# A nanobody against a DUF2769 protein, side chain by side chain

Our target is a DUF2769 domain-containing protein from the Parcubacteria group, possibly just one domain of it. The site we are looking at combines helices with loops and offers hydrophobic side chains, charged groups and exposed backbone.

Target sequence: MKPIDSQENLIKCICGRCPLYTDCNRGKKEGLFCARQKSVCPLDNTKMCICGACPVYDENKLAGGYFCIKEISEQ

Starting nanobody: QLQLVESGGGLVQAGGSLRLSCTASGSADNMGWFRQGPGKEREFVAVIYSRGGKTYYVDSVKGRFTISRDNAKNTLYLQMNSLKSEDTAVYYCAALIITPTEIDTYWGKGTRVTVSS

In silico complex, binder last:
Amino acid sequence: MKPIDSQENLIKCICGRCPLYTDCNRGKKEGLFCARQKSVCPLDNTKMCICGACPVYDENKLAGGYFCIKEISEQ
Amino acid sequence: QLQLVESGGGLVQAGGSLRLSCTASGSADNMGWFRQGPGKEREFVAVIYSRGGKTYYVDSVKGRFTISRDNAKNTLYLQMNSLKSEDTAVYYCAALIITPTEIDTYWGKGTRVTVSS
């Protein structure tokens, strides 16, 4: 269920295009939050999550969203 | 340029129900609802993803609110049941249009919901 933290999934990941993703995230090379852990950057939760549009999300049959600001164990 | 128009807000007693609508001027990928209560920052309420129609809700409304959409009418709905005073807010419709190169976010002007005790 939880995606594998792999280079294949990192390539498919769309976190870097998300409205919530900022230069803080980019500078710290964060991404693939659904397989990793929530961001250490301040993120704007007034913006809409795009997790459901991600191939990694769909292929792993994930539910929920906002993995960048929620702990990974929450689904 | 996508236009979003909310409707259905109003005054309702605690424990009551209300249904919000949001009509889009064209098709959108993800759509969702946000709200801003008095003296608070705007917060996420619910999203319905275009792929597979999956939904996600903030914990405080889970089991009470239901998000849905009618793609033929470009209309998003929020059925709000068992309303509480803390649900009082301006409710905003939001939509994303996702292209290979860009993700554009659009917002409505909001509809006010007041829950009286």

Every structure and binding outcome here is a computed prediction, with nothing measured at the bench. Residues are numbered sequentially along each chain, without an antibody numbering scheme. All mutations are in the binder, and each trial starts from the best design so far, which we call the baseline.

## CDR3 and the target's M48

Trial 1 makes R51→S in CDR2, the second binding loop, and L96→F at the base of CDR3. Computed binding holds about level, so the baseline stays. Phenylalanine rests on target M48 just as leucine does, and serine only grazes the target, where arginine has no lasting contact. Elsewhere a gain in packing comes with losses, including binder N30's hydrogen bond to the target's C49 backbone.

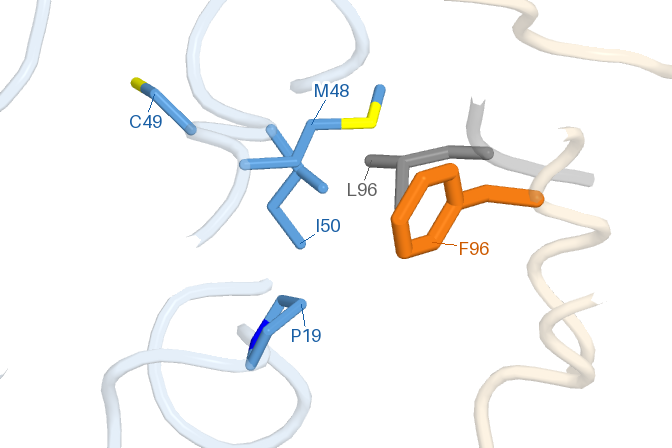
L96→F beside target M48 and I50, with the old side chain gray, the new one orange and target residues blue. These views use one predicted model apiece and draw its polar contacts as dashes; the text goes by what most predictions agree on, which may be fewer bonds.

In trial 2 we have L96→I and T101→V, and computed binding goes up. Isoleucine branches closer to the backbone than leucine, and it reaches target I50 while keeping M48. Position 101 merely brushes target R17 either way, so 96 is the likelier contributor, though it is not tested alone. Both mutations enter the baseline.

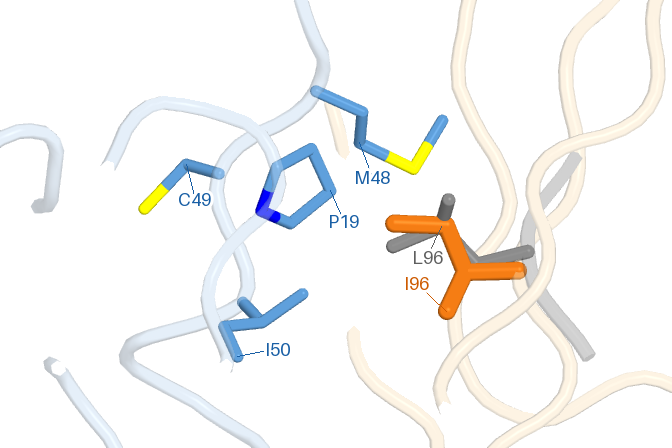
L96→I beside target M48, C49 and I50.

## The face around CDR2

Trial 3, Y49→I with R51→Y, is strongly disfavored by the calculation. In the baseline, binder Y49 lies across target C49 and G52, and binder R51 leans on target D58. The variant has no reliable pose, so we can only infer that losing a flat ring, or a positive charge beside an aspartate, is costly.

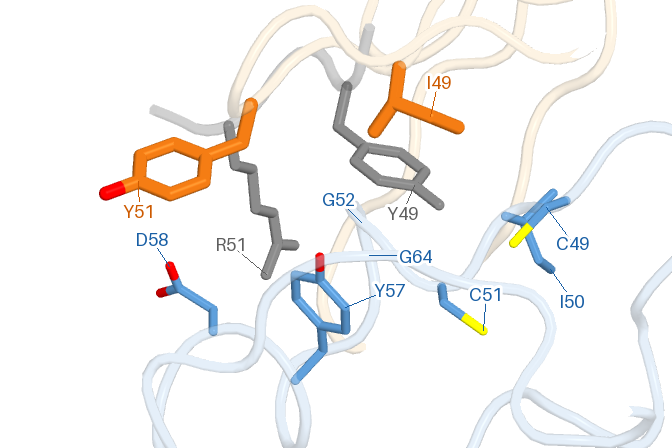
Y49→I and R51→Y near target C49, G52 and D58.

Trial 4 introduces N30→R in CDR1 and Y56→W just after CDR2. Computed binding drops sharply. Binder N30 skims the target around I50, while Y56 fits against target G64, G65, Y66 and Q75. Either larger side chain might crowd the interface, but the predicted complex is too uncertain to tell.

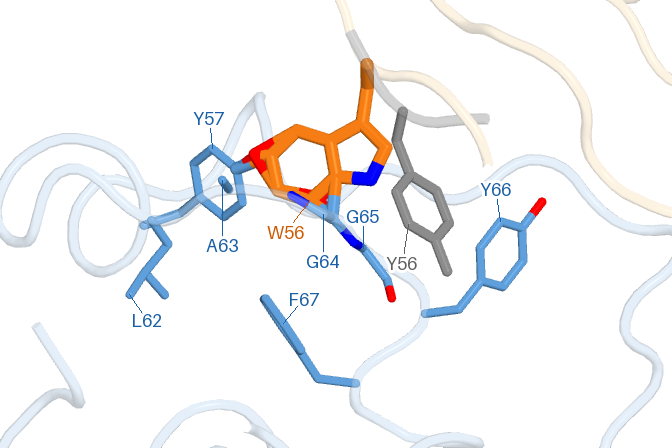
Y56→W beside target G64, G65 and Y66.

With G32→I, R51→H, K54→Q and Y56→N, trial 5 sends computed binding far down, and no dependable placement emerges. Bulk arrives next to target M48, the ring at 56 disappears, and so does the lysine that lies on target Y57 and hydrogen-bonds to the L62 backbone. Any of these could matter, as could losing the arginine near target D58.

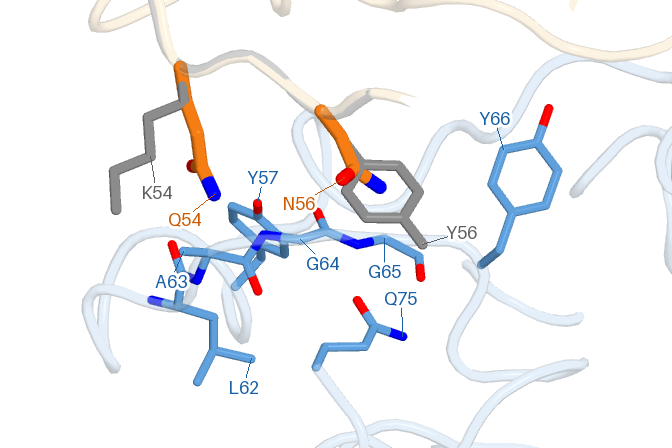
Y56→N and K54→Q laid onto the baseline pose, near target Y57, L62 and Y66.

Trial 6 pairs Y49→H with I103→M in CDR3, and the calculation disfavors it. Histidine offers target C49 and G52 a smaller, more polar ring, and a flexible methionine replaces the isoleucine resting on target R17. Both could loosen the fit, although we have no trustworthy structure to check.

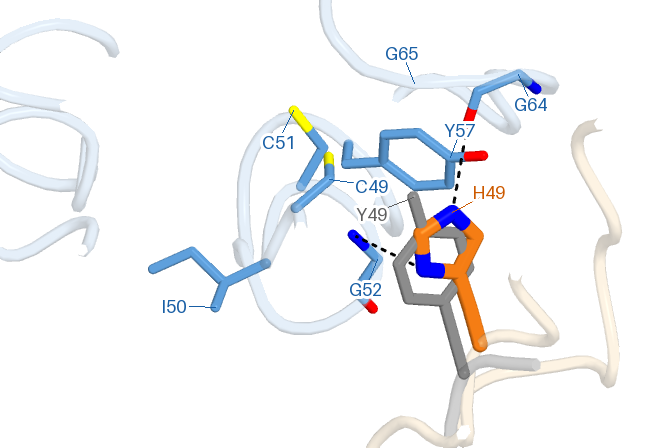
Y49→H near target C49, G52 and Y57.

Trial 7 combines Y49→L, K54→N, Y56→E and P100→L, and computed binding again goes down. The new pose is unresolved, but notice that both of the baseline's tyrosines lie against target glycines. Glycine leaves the backbone open to a flat ring, and leucine and glutamate probably cover such surfaces less well.

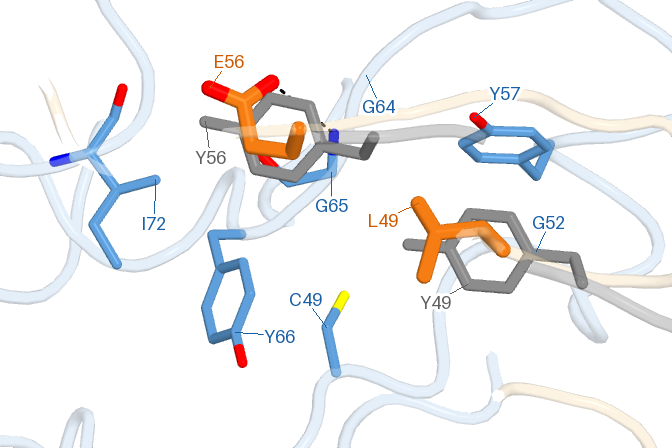
Y49→L and Y56→E near target G52, G64, G65 and Y66.

## Around the target's M48–G52 stretch

Trial 8 brings G32→H, just after CDR1, and Y49→W. The calculation favors this pair. Tryptophan keeps the tyrosine's contacts with target C49 and G52, extends to I50 and Y57, and hydrogen-bonds to Y57. Histidine settles on target M48, which glycine hardly reaches, and bonds to the C49 backbone. Either could explain the gain, and both are carried forward.

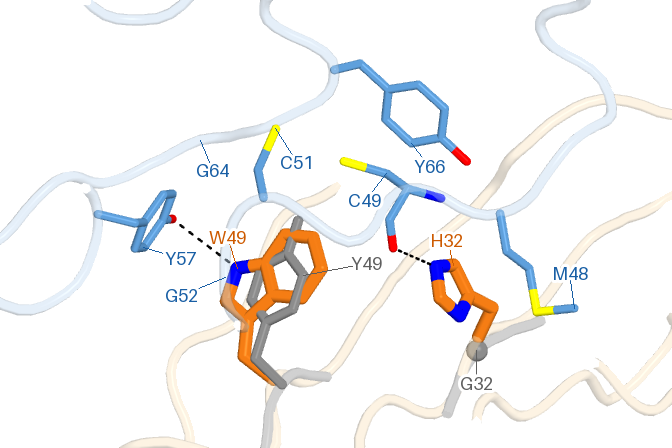
Y49→W and G32→H beside target M48, C49, G52 and Y57.

In trial 9, N30→A and E102→G take computed binding down. Both original residues touch the target only lightly, and alanine loses even that. Binder W49 also gives up its packing and hydrogen bond with target Y57, which suggests an indirect effect on how the nanobody sits.

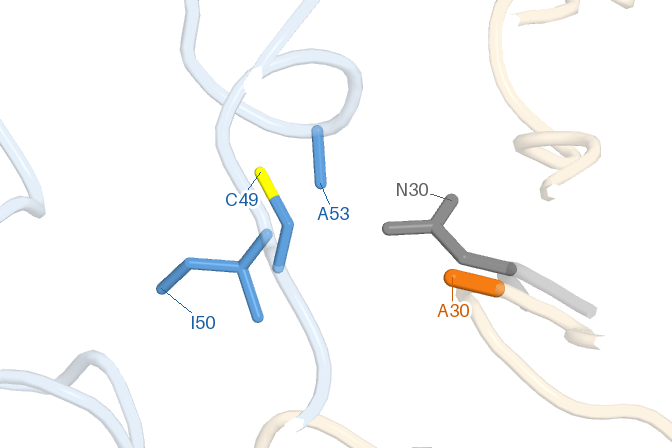
N30→A near target C49, I50 and A53.

Trial 10 makes N30→Y, H32→F, W49→L and A94→Y, a set the calculation heavily disfavors. There is no credible pose to inspect. Chemically, phenylalanine cannot supply the histidine's hydrogen bond, leucine lacks the tryptophan's breadth, and the added rings may compete for room around target M48.

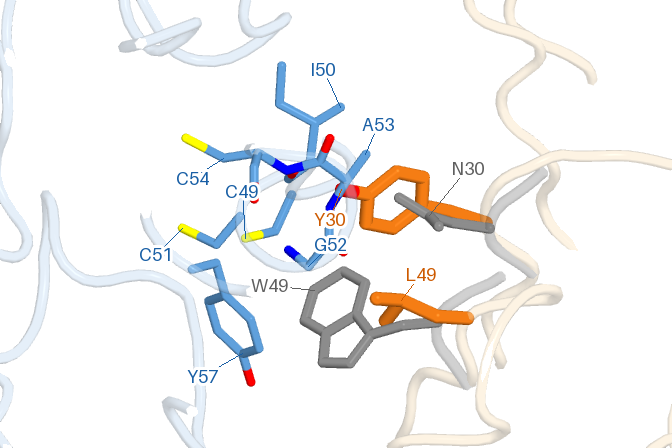
W49→L and N30→Y laid onto the baseline pose, near target C49, G52 and A53.

Trial 11 changes CDR3 with I96→A and I103→T. Computed binding is essentially unchanged, and we keep the baseline. Where isoleucine 103 packs against target R17 and I50, threonine hydrogen-bonds to the R17 backbone through both its own backbone and its hydroxyl, and it meets target P19. Alanine 96, however, nearly lets go of target M48 and I50, and binder W49 and Y56 lose some packing. The gains and losses seem to cancel.

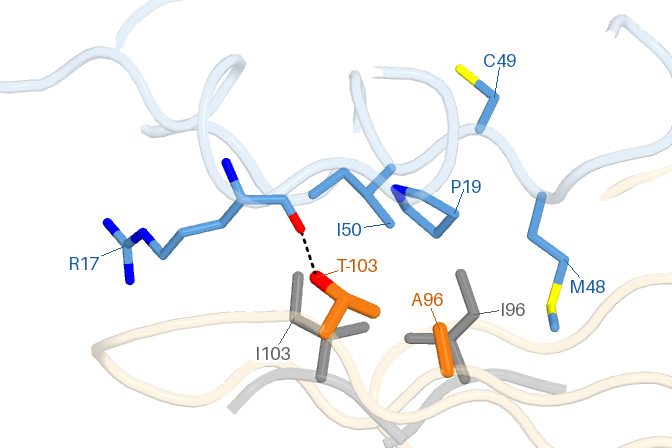
I103→T and I96→A beside target R17, P19, M48 and I50.

Trial 12, N30→D with W49→Y, is disfavored. Tyrosine finds a hydrogen bond to the target's G64 backbone, but of the tryptophan's packing partners it keeps only G52. Aspartate stays at the fringe, so the smaller ring is the more visible explanation.

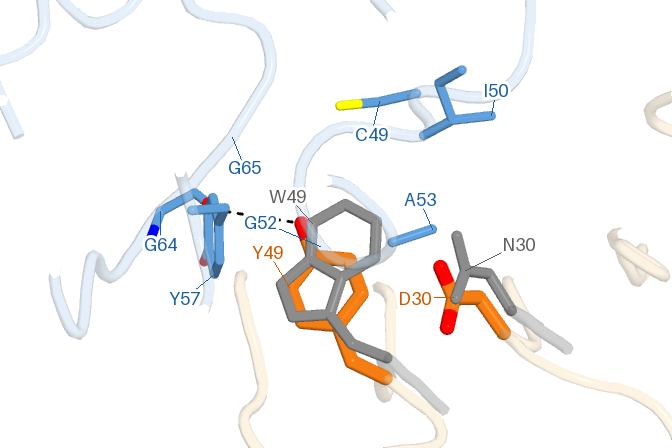
W49→Y and N30→D near target G52, A53 and G64.

For trial 13 the mutations are H32→G and K54→G, and computed binding falls steeply, leaving the pose uncertain. They remove side chains that hydrogen-bond to the target backbone at C49 and L62. Earlier baselines manage with glycine at 32, so suspicion falls on losing K54, or on the combination.

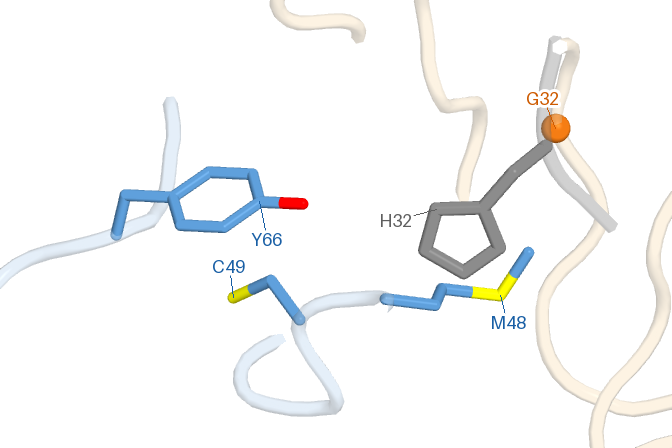
H32→G near target M48, C49 and Y66.

Trial 14 puts W49→Y together with I98→L. Computed binding goes down. Tyrosine again packs only against target G52, while leucine loses the isoleucine's glancing contacts with target R17 and I50. Seeing the same retreat at 49 with a different partner mutation strengthens the case for tryptophan.

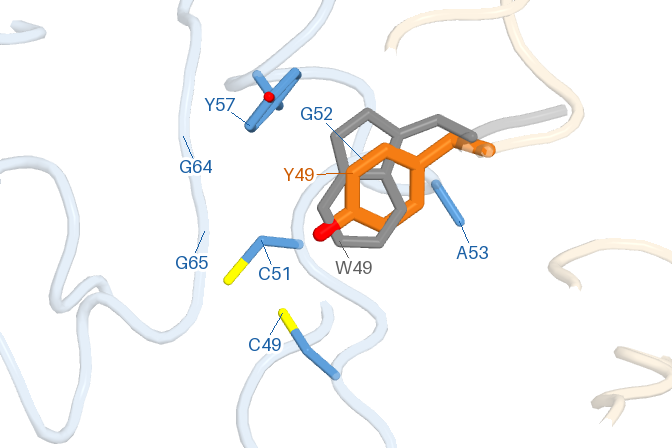
W49→Y near target C49, G52 and Y57.

## From the target's R17 and P19 across to G52

Trial 15 combines N30→A, H32→G, I96→A and I103→T, and the calculation strongly favors it. All four join the baseline. Threonine again bonds to the target's R17 backbone and meets P19, and this time alanine 96 packs against target M48. The histidine's bond to the target's C49 backbone is gone, but binder W49 now bonds there instead of to Y57. Binder R51 and K54 gain packing on target P55 and Y57, respectively.

Compare this with trial 11, which differs only at 30 and 32. Shrinking those two together makes the difference in this setting, plausibly by letting the nanobody settle more snugly. Yet each of these two mutations also appears in a disfavored pair, so a substitution has to be judged with its neighbors.

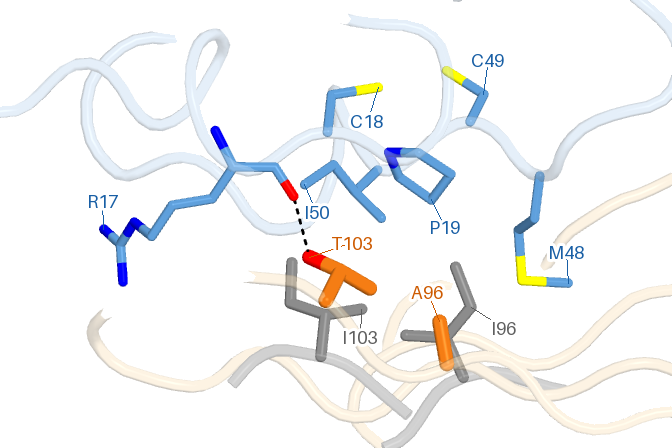
I103→T and I96→A beside target R17, P19 and M48.

Trial 16 makes K54→R, Y56→H, E102→L and T103→R, and computed binding goes down a long way. Arginine 54 gains a salt bridge to target D58 but loses the L62 backbone bond. Histidine 56 keeps only target G64. Arginine 103 trades the threonine's bonds to target R17 for a bond to the G16 backbone, and brings its charge close to target R26, where we expect repulsion.

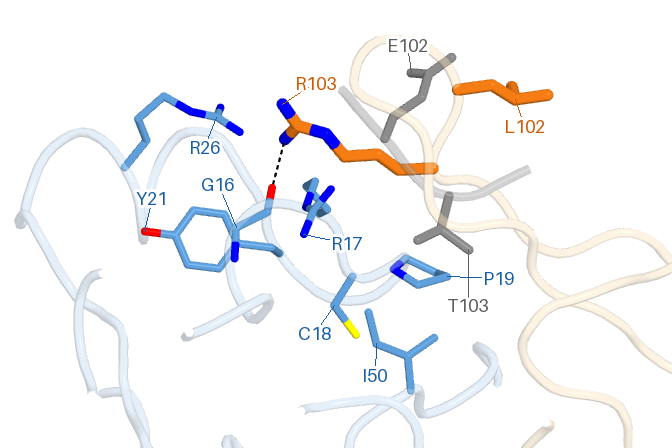
T103→R and E102→L near target G16, R17 and R26.

Trial 17 tries D29→I and A96→M, which are strongly disfavored. Position 29 remains peripheral, while methionine touches more than alanine does, adding target P19 and I50. But binder I98 and T105 lose their packing on those same residues, and T103 loses its backbone-to-backbone bond with target R17. The long side chain may be pushing the rest of CDR3 away.

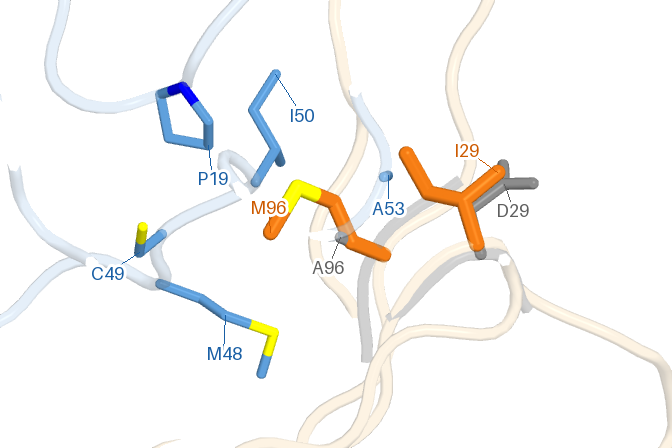
A96→M and D29→I near target P19, M48, I50 and A53.

In trial 18, W49→Y with E102→G lowers computed binding. Here tyrosine keeps the bond to the target's C49 backbone and most of the packing, exchanging C51 for A53. Position 102 only grazes target R17 before and after. The contacts do not clearly explain this loss.

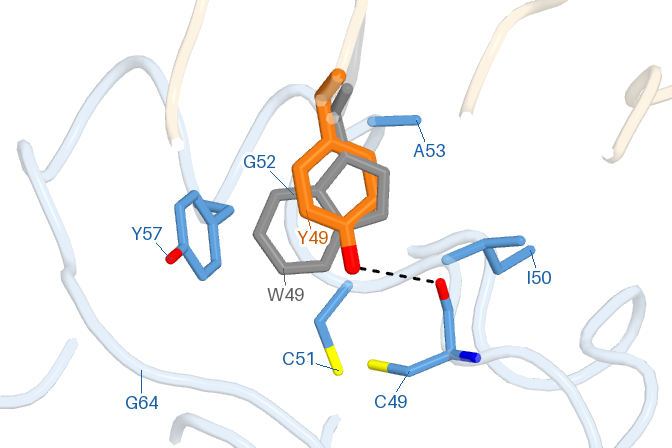
W49→Y beside target C49, C51, G52 and A53.

## The whole interface

The best design overall comes from trial 15, with computed binding far above the start and a confidently predicted interface. It carries N30→A, Y49→W, L96→A, T101→V and I103→T, and position 32 is back to glycine.

Final sequence: QLQLVESGGGLVQAGGSLRLSCTASGSADAMGWFRQGPGKEREFVAVIWSRGGKTYYVDSVKGRFTISRDNAKNTLYLQMNSLKSEDTAVYYCAAAIITPVETDTYWGKGTRVTVSS

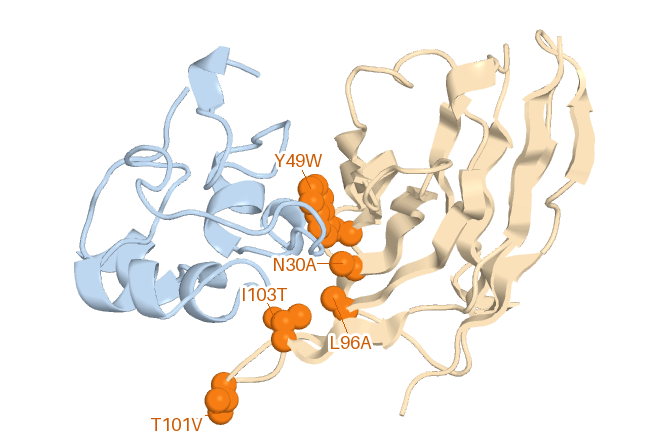
The final complex, with the target pale blue, the binder pale orange and side chains that differ from the start as orange spheres.

So what does this target want? The predictions favor a binder that covers its exposed backbone with rings and hydrogen bonds. That means tryptophan at 49 over target C49 to G52, tyrosine at 56 over target G64 to Y66, and threonine at 103 against the target's R17 backbone. Binder K54 bonds to the target's L62 backbone, and binder R51 pairs with target D58. Framework residues F34, F44 and D59 add contacts, though no trial varies them.

The predictions also favor small residues at 30, 32 and 96, taken together and alongside T103. They disfavor variants that shrink the ring at 49, replace K54 or Y56, put methionine at 96, or bring arginine at 103 near target R26. Because these mutations always arrive in groups, the preferences are best read as a description of one surface whose parts have to fit together.